# Substitutions in a nanobody designed against a bacterial integrase

The target was integrase from a Betaproteobacteria bacterium, possibly a single domain of it.

Target sequence: MALAQVHAAMTTLHRATKAVRSRFFYLERFRRGQTGTVTLRWRQTTGRYVTWPTLQPSVRQLPPALRAWYAEAQQYAAWLNAQECALRHALGLAERLLRGASASIASAEAGNRLPPPSAIALTTTTGEQHEQ

Starting nanobody (VHH), numbered sequentially along the chain: QVQLQESGGGLVQAGGSLRLSCAASGTIRTVLLMGWYRQAPGKEREFVATIMKSGAAIYADSVKGRFTISRDNAKNTVYLQMNSLKPEDTAVYYCAVLAILKGSGGQIFAYWGQGTQVTVSS

Predicted complex (target, then binder):
Amino acid sequence: MALAQVHAAMTTLHRATKAVRSRFFYLERFRRGQTGTVTLRWRQTTGRYVTWPTLQPSVRQLPPALRAWYAEAQQYAAWLNAQECALRHALGLAERLLRGASASIASAEAGNRLPPPSAIALTTTTGEQHEQ
Amino acid sequence: QVQLQESGGGLVQAGGSLRLSCAASGTIRTVLLMGWYRQAPGKEREFVATIMKSGAAIYADSVKGRFTISRDNAKNTVYLQMNSLKPEDTAVYYCAVLAILKGSGGQIFAYWGQGTQVTVSS
Repeated sequence: MALAQVHAAMTTLHRATKAVRSRFFYLERFRRGQTGTVTLRWRQTTGRYVTWPTLQPSVRQLPPALRAWYAEAQQYAAWLNAQECALRHALGLAERLLRGASASIASAEAGNRLPPPSAIALTTTTGEQHEQ
Repeated sequence: QVQLQESGGGLVQAGGSLRLSCAASGTIRTVLLMGWYRQAPGKEREFVATIMKSGAAIYADSVKGRFTISRDNAKNTVYLQMNSLKPEDTAVYYCAVLAILKGSGGQIFAYWGQGTQVTVSS
């Protein structure tokens, strides 16, 4: 449910950026086969993936309104990527807890990391139902 | 929960004009991106125009110069002014938004309208 909504938002943004063919770059949905994780990444129409810093010189040559549009698109892409990451992590944790009833592998969990702070918006408000 | 209500579609002769509206209602904290997509019979859904919260807008090449997208942030409503309409503009037009909901912790959601028919006769 929540992941599907994030992926739908990613698709909306992907389609908006890809439809503008004269700019030769767009946000593509990149899926990792092993985990199913989806991220938005900038891609040139030649097929090459590029980072935002690499793309910024080309973006700066655009008229100011278009520069603003791409900057907002990048901001939203980064937000959506963080949401995808946080939701994937939460699902992985839930799956481990469900499986842990029959096994204890506590010593193997060294090095587990907290979600990035930018994903705070993704630490959903499931506890907001009541305050006591 | 967000609902999108599209309006303004209809039948018009080639060269005519229509104005589409889409109002987003529900538990919305802010609307980030709003836009229009369209689907003609037997074709894939295609991008028409989007407008960001800042007012920055982009258009598909096929409608540039004829269509104008605008938004009213106070009403969470997006408009599409369609001028110089052609038979090839005939399609169901869908509103789409990216929004942050109240109580969501800043999570972004996508919503789609049910569509409004635009028919341009020659």

All structures and changes in binding described here were predicted by computation, and none was observed experimentally.

## Thr30→Ile

The first candidate replaced Thr30 in the binder's CDR1, a residue with no consistent contact with the target. Predicted binding was unchanged, and the starting design remained the incumbent. Ile30 found no lasting partner either, so its added hydrophobic surface probably had nothing to cover.

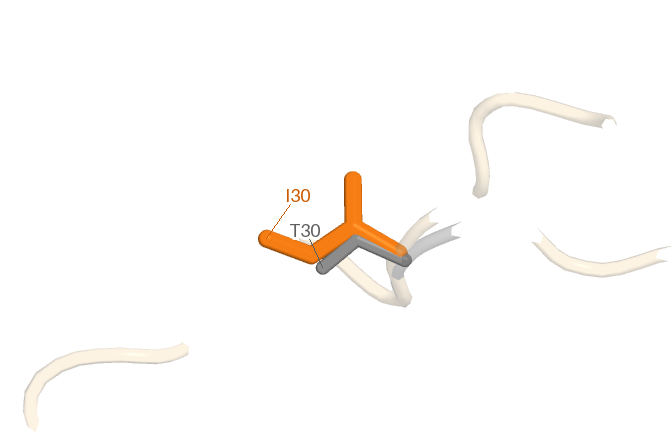
Thr30→Ile, with the old side chain in gray and the new one in orange; target residues, blue in the close-ups, are too distant to appear here. Throughout, dashed lines are the polar contacts of just the one model drawn; the text follows the consensus of the predictions, so the two can differ.

## Ala56→Ser/Ala110→Pro

Binder Ala56 in CDR2 rested against target Ala68 and Trp69, while Ala110 in CDR3 lay against target Ala8 and Ala9. The candidate ranked level with the incumbent and was not retained. Ser56 and Pro110 kept the same partners, which suggested that both sites accepted these compact side chains without benefiting from them.

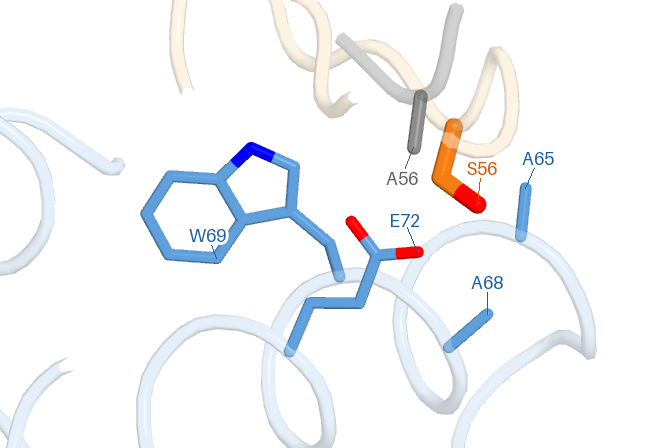
Ala56→Ser, with target Ala65, Ala68, Trp69 and Glu72.

## Ala56→Ser

The serine substitution was next made alone, again replacing the alanine beside target Ala68 and Trp69. Predicted affinity stayed about the same, and Ala56 was kept. Ser56 preserved the packing and added a hydrogen bond to the backbone of target Ala65. That bond may only have repaid the cost of removing water from the hydroxyl.

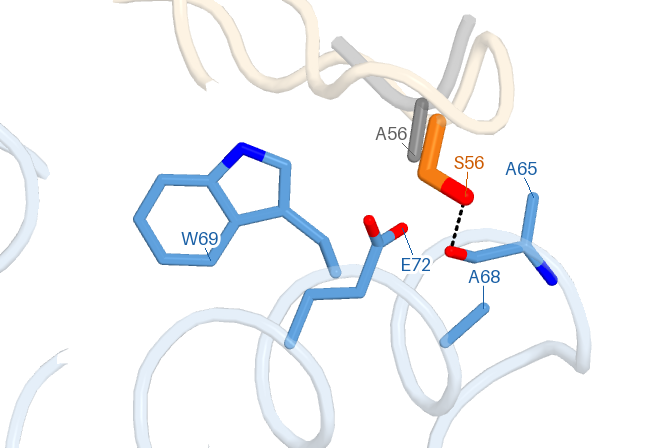
Ala56→Ser as a single substitution, near target Ala65, Ala68, Trp69 and Glu72.

## Gly106→Arg/Ile108→Val

In CDR3, Gly106 grazed target Gln83, and Ile108 leaned on target Trp79 and Leu80. Replacing both left the ranking essentially unchanged, so the incumbent stood.

Arg106 lay against target Trp79, and Val108 kept the isoleucine's partners while its backbone bonded to target Gln83. Binder Lys53 gained a backbone hydrogen bond to target Glu72. However, binder Thr50 lost its hydrogen bond to target Trp69, and binder Phe109 parted from target Gln5. Gains and losses may have offset each other.

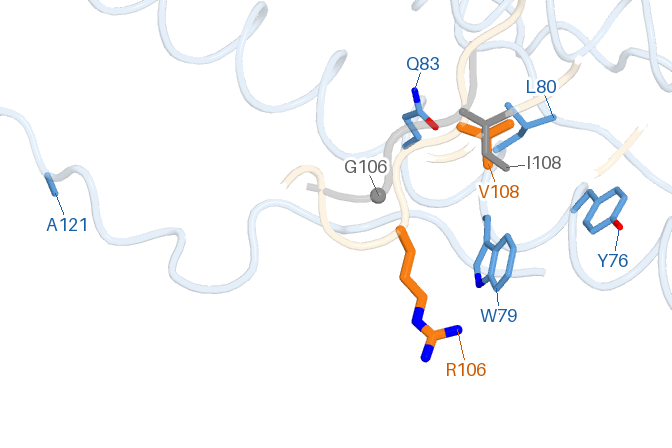
Gly106→Arg/Ile108→Val, with target Tyr76, Trp79, Leu80 and Gln83.

## Met52→Leu/Gly106→Arg

This candidate paired the same replacement of Gly106, near target Gln83, with a substitution in CDR2, where Met52 spanned target Trp69, Glu72, Ala73 and Tyr76. It ranked lower and was discarded.

Leu52 reached only target Trp69 and Glu72, and the hydrogen bond from binder Thr50 to target Trp69 disappeared again. New contacts, including those of Arg106 with target Trp79 and Gln83, did not compensate. Because Arg106 had been tolerated in the previous pair, leucine was the likelier cause, perhaps fitting this helix less well than flexible methionine.

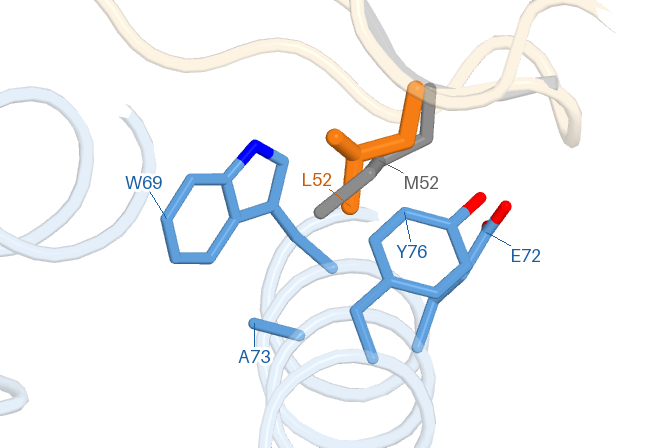
Met52→Leu, with target Trp69, Glu72, Ala73 and Tyr76.

## Ala57→Thr

Ala57 in CDR2 made only glancing contact with target Trp69. Threonine made no appreciable difference to predicted binding and was not carried forward. It brushed target Leu66 and Trp69, and binder Leu32 gained a backbone hydrogen bond to target Tyr76. Position 57 seemed too peripheral for threonine to add much packing.

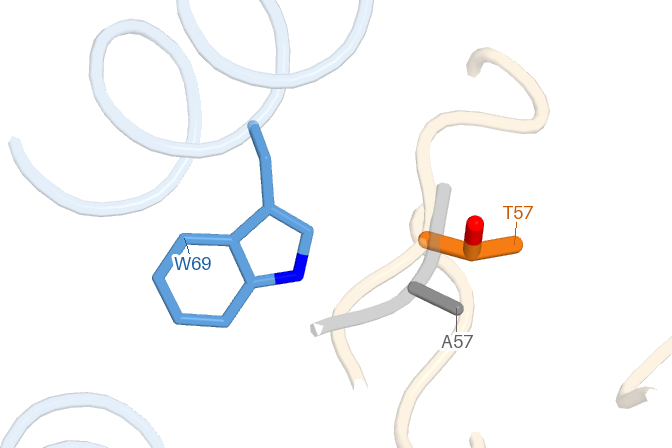
Ala57→Thr beside target Trp69.

## Leu32→Val/Ser54→Lys

Leu32 in CDR1 sat against target Tyr76, and Ser54 in CDR2 formed a hydrogen bond with target Glu72. With both replaced, predicted binding was reduced, and the incumbent was kept.

Val32 still touched target Tyr76, but Lys54 merely lay against target Glu72, with no hydrogen bond despite their opposite charges. Binder Tyr37 also lost its bond to the backbone of target Thr12. The missing bonds offered a plausible explanation, although the effects of the two substitutions could not be separated.

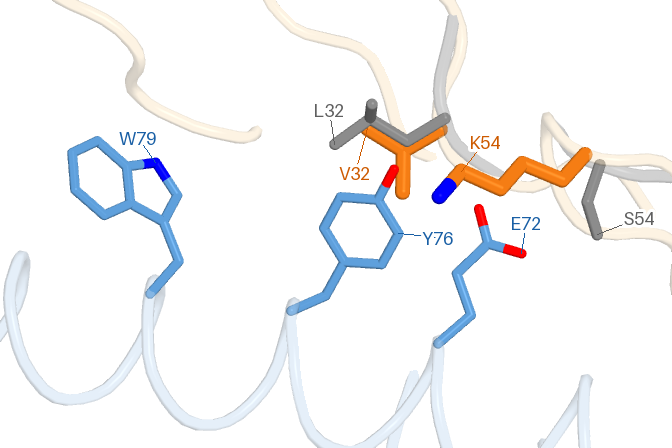
Leu32→Val/Ser54→Lys, with target Glu72, Tyr76 and Trp79.

## Met52→Val/Ala57→Val

Valine replaced both Met52, which covered target Trp69, Glu72, Ala73 and Tyr76, and Ala57, at the edge of target Trp69. The candidate ranked higher and became the incumbent.

Val52 gave up target Ala73 but, unlike leucine, retained Tyr76, while Val57 only skimmed target Leu66 and Trp69. The backbones of binder Leu32 and Ser54 gained hydrogen bonds to target Tyr76 and Glu72, respectively, and binder Ile58 reached target Ala16. Compact β-branched residues may have helped CDR2 settle against the helices, but neither valine was tested alone.

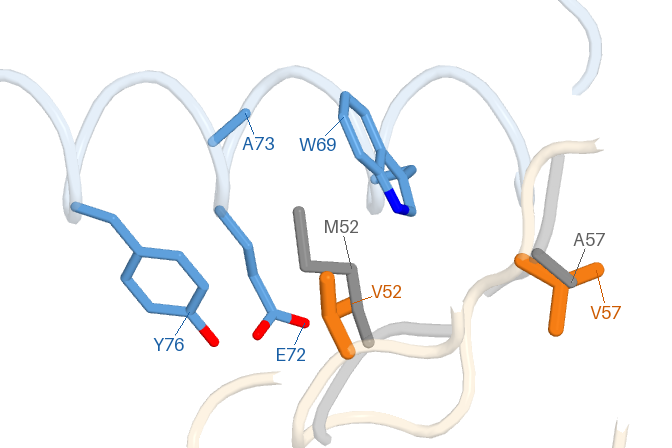
Met52→Val/Ala57→Val, with target Trp69, Glu72, Ala73 and Tyr76.

## Ala110→Ile

In the new incumbent, Ala110 of CDR3 still contacted target Ala8 and Ala9. Predicted affinity was much higher with isoleucine, and the substitution was carried forward.

Ile110 extended the packing to target Thr12 and formed a backbone hydrogen bond to target Gln5. Binder Trp112 took over from Leu98 against target Thr12, while binder Gly106 lost a backbone bond to target Gln83. The small target alanines probably left room for a larger hydrophobic group, which neither alanine nor the earlier proline had filled.

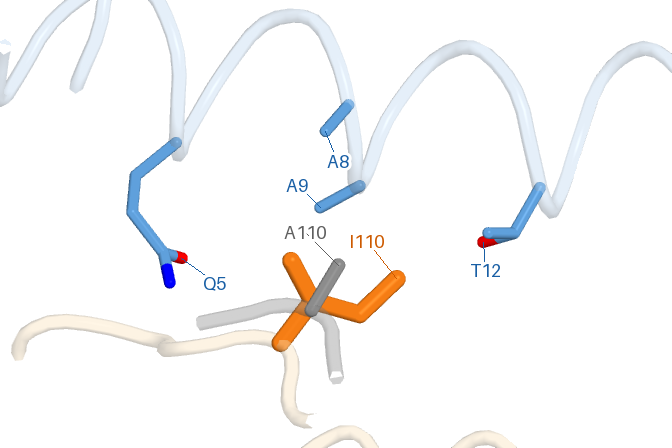
Ala110→Ile, with target Gln5, Ala8, Ala9 and Thr12.

## Ser54→Gly

Binder Ser54 now formed hydrogen bonds to target Glu72 through both its side chain and its backbone. The glycine candidate ranked far lower and was dropped. It could not be placed reliably on the target, so its contacts were unknown. Loss of the hydroxyl and a more flexible CDR2 were plausible causes, the former consistent with the earlier candidate containing Lys54.

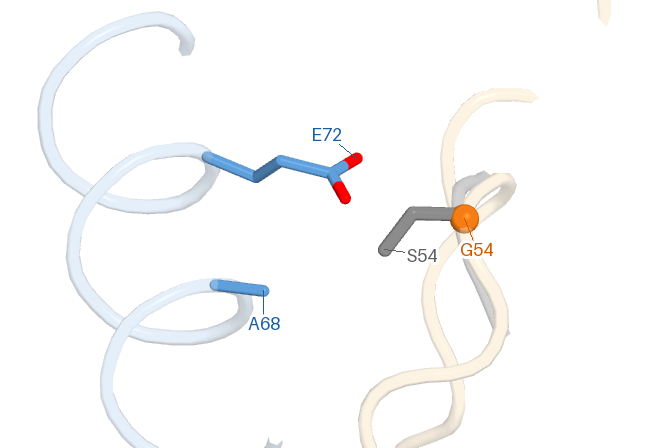
Ser54→Gly, overlaid on the incumbent's pose, with target Ala68 and Glu72.

## Ile58→Thr

Ile58 in CDR2 occupied a hydrophobic patch formed by target Ala16, Val20 and Trp69. Threonine sharply reduced predicted binding, leaving the incumbent in place. No dependable binding pose emerged. Threonine kept the β-branch but was shorter and more polar, so it probably covered this patch poorly.

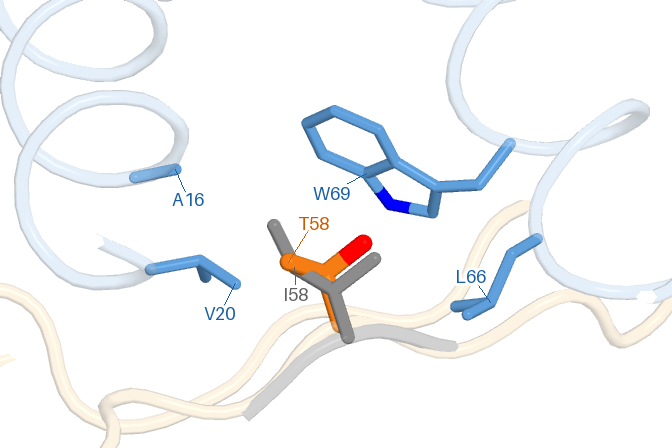
Ile58→Thr, superimposed on the incumbent's pose, with target Ala16, Val20, Leu66 and Trp69.

## Leu33→Phe/Gly105→Ser

Leu33 in CDR1 pressed against target Tyr76, whereas Gly105 in CDR3 had no persistent partner. Predicted affinity was lower for this pair, and neither substitution was kept.

Phe33 made only marginal contact with target Ala16 and Tyr76, and Ser105 remained unengaged. Binder Thr50 exchanged its hydrogen bond to target Trp69 for simple packing. A poorly fitting aromatic ring was the more likely cause, though an effect of serine on loop shape was not excluded.

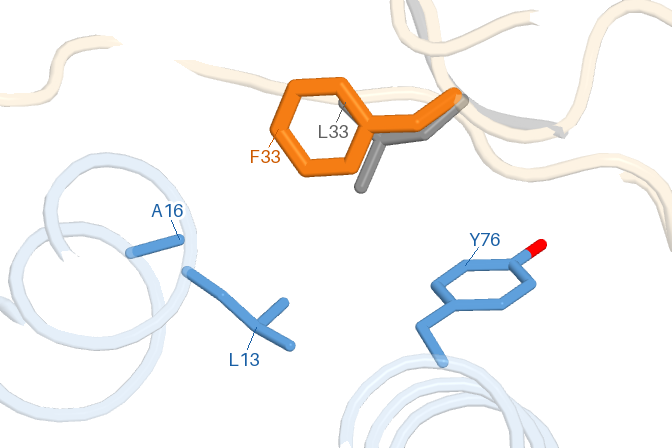
Leu33→Phe, with target Leu13, Ala16 and Tyr76.

## Ile58→Leu

Binder Ile58, in contact with target Ala16, Val20 and Trp69, was exchanged for its isomer. Predicted binding was improved, making this candidate the incumbent.

Leu58 kept those partners and also reached target Tyr70. Binder Asp61 came against target Val20, and binder Lys64 no longer sat close to the like-charged target Arg23. Moving the branch farther from the backbone apparently let an equally hydrophobic side chain fit the patch more fully.

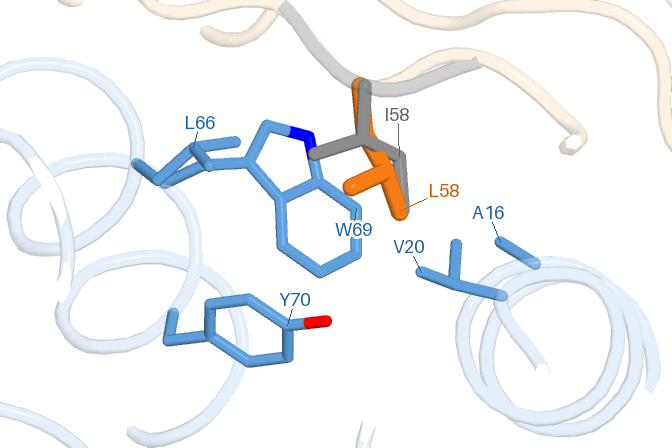
Ile58→Leu, with target Ala16, Val20, Leu66, Trp69 and Tyr70.

## Leu58→Gln

Glutamine replaced Leu58, which lay among target Ala16, Val20, Trp69 and Tyr70. The candidate ranked far below the incumbent, so leucine stayed. The modelled complex was too uncertain for contacts to be assigned. Since glutamine had ample length, the likely problem was its polar amide in a nonpolar site, in agreement with the threonine result.

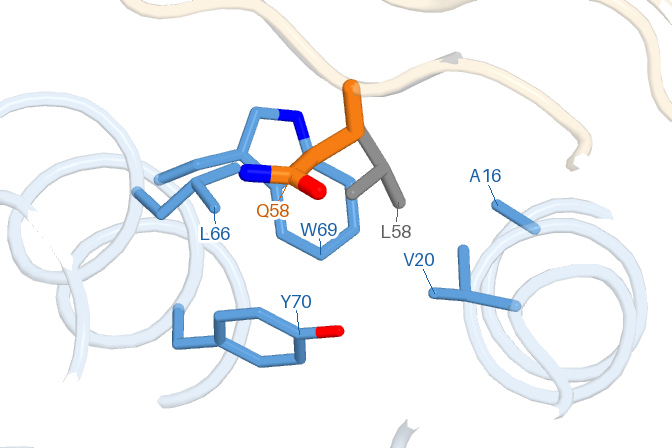
Leu58→Gln, laid over the incumbent's pose, with target Ala16, Val20, Leu66, Trp69 and Tyr70.

## Val52→Phe/Gly106→Leu

Binder Val52 contacted target Trp69, Glu72 and Tyr76, and the backbone of Gly106 bonded to target Trp79. Predicted affinity was much lower after the double substitution, which was not adopted.

Phe52 kept valine's partners and added target Ala73, while Leu106 retained the backbone bond and packed against target Trp79. Elsewhere, binder Lys53 lost its backbone bond to target Glu72, and binder Leu58 withdrew from target Tyr70. The bulky ring may have displaced CDR2, although Leu106 could also have contributed.

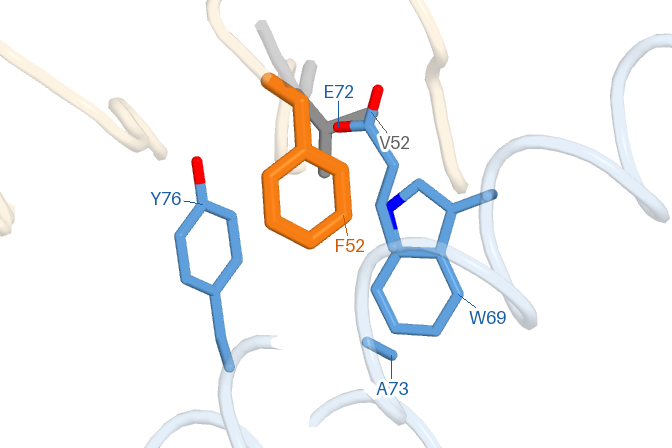
Val52→Phe, with target Trp69, Glu72, Ala73 and Tyr76.

## Met52→Val/Ala57→Val/Ile58→Leu/Ala110→Ile

The best design combined these four substitutions. It ranked far higher than the starting nanobody, and its interface was predicted with confidence.

Final sequence: QVQLQESGGGLVQAGGSLRLSCAASGTIRTVLLMGWYRQAPGKEREFVATIVKSGAVLYADSVKGRFTISRDNAKNTVYLQMNSLKPEDTAVYYCAVLAILKGSGGQIFIYWGQGTQVTVSS

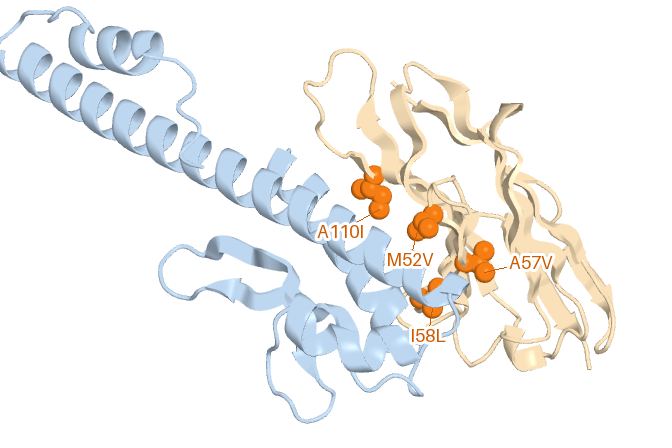
The final complex, with the target in pale blue, the binder in pale orange and the side chains that differ from the start as orange spheres.

The predictions favored well-fitted aliphatic side chains against the target's helices. The clearest cases were binder Ile110 against target Ala8, Ala9 and Thr12, and binder Leu58 among target Ala16, Val20, Trp69 and Tyr70. Compact Val52, introduced together with Val57, suited the surface around target Trp69 and Tyr76. At binder position 54, the preference was for serine, which bonded to target Glu72.

Retained residues completed the modelled interface. Binder Leu32 met target Tyr76, Thr50 bonded to target Trp69, and Ile108 covered target Trp79 and Leu80. From the framework, Tyr37 and Phe47 engaged the target helix running from Thr12 to Ala19.

The predictions strongly disfavored polar residues at binder position 58 and glycine at 54. On the less certain evidence of paired substitutions, they also argued against leucine or phenylalanine at 52, phenylalanine at 33 and lysine at 54. Extra contacts alone were not enough: the favored designs filled hydrophobic space while preserving the hydrogen bonds from CDR2 to target Trp69 and Glu72.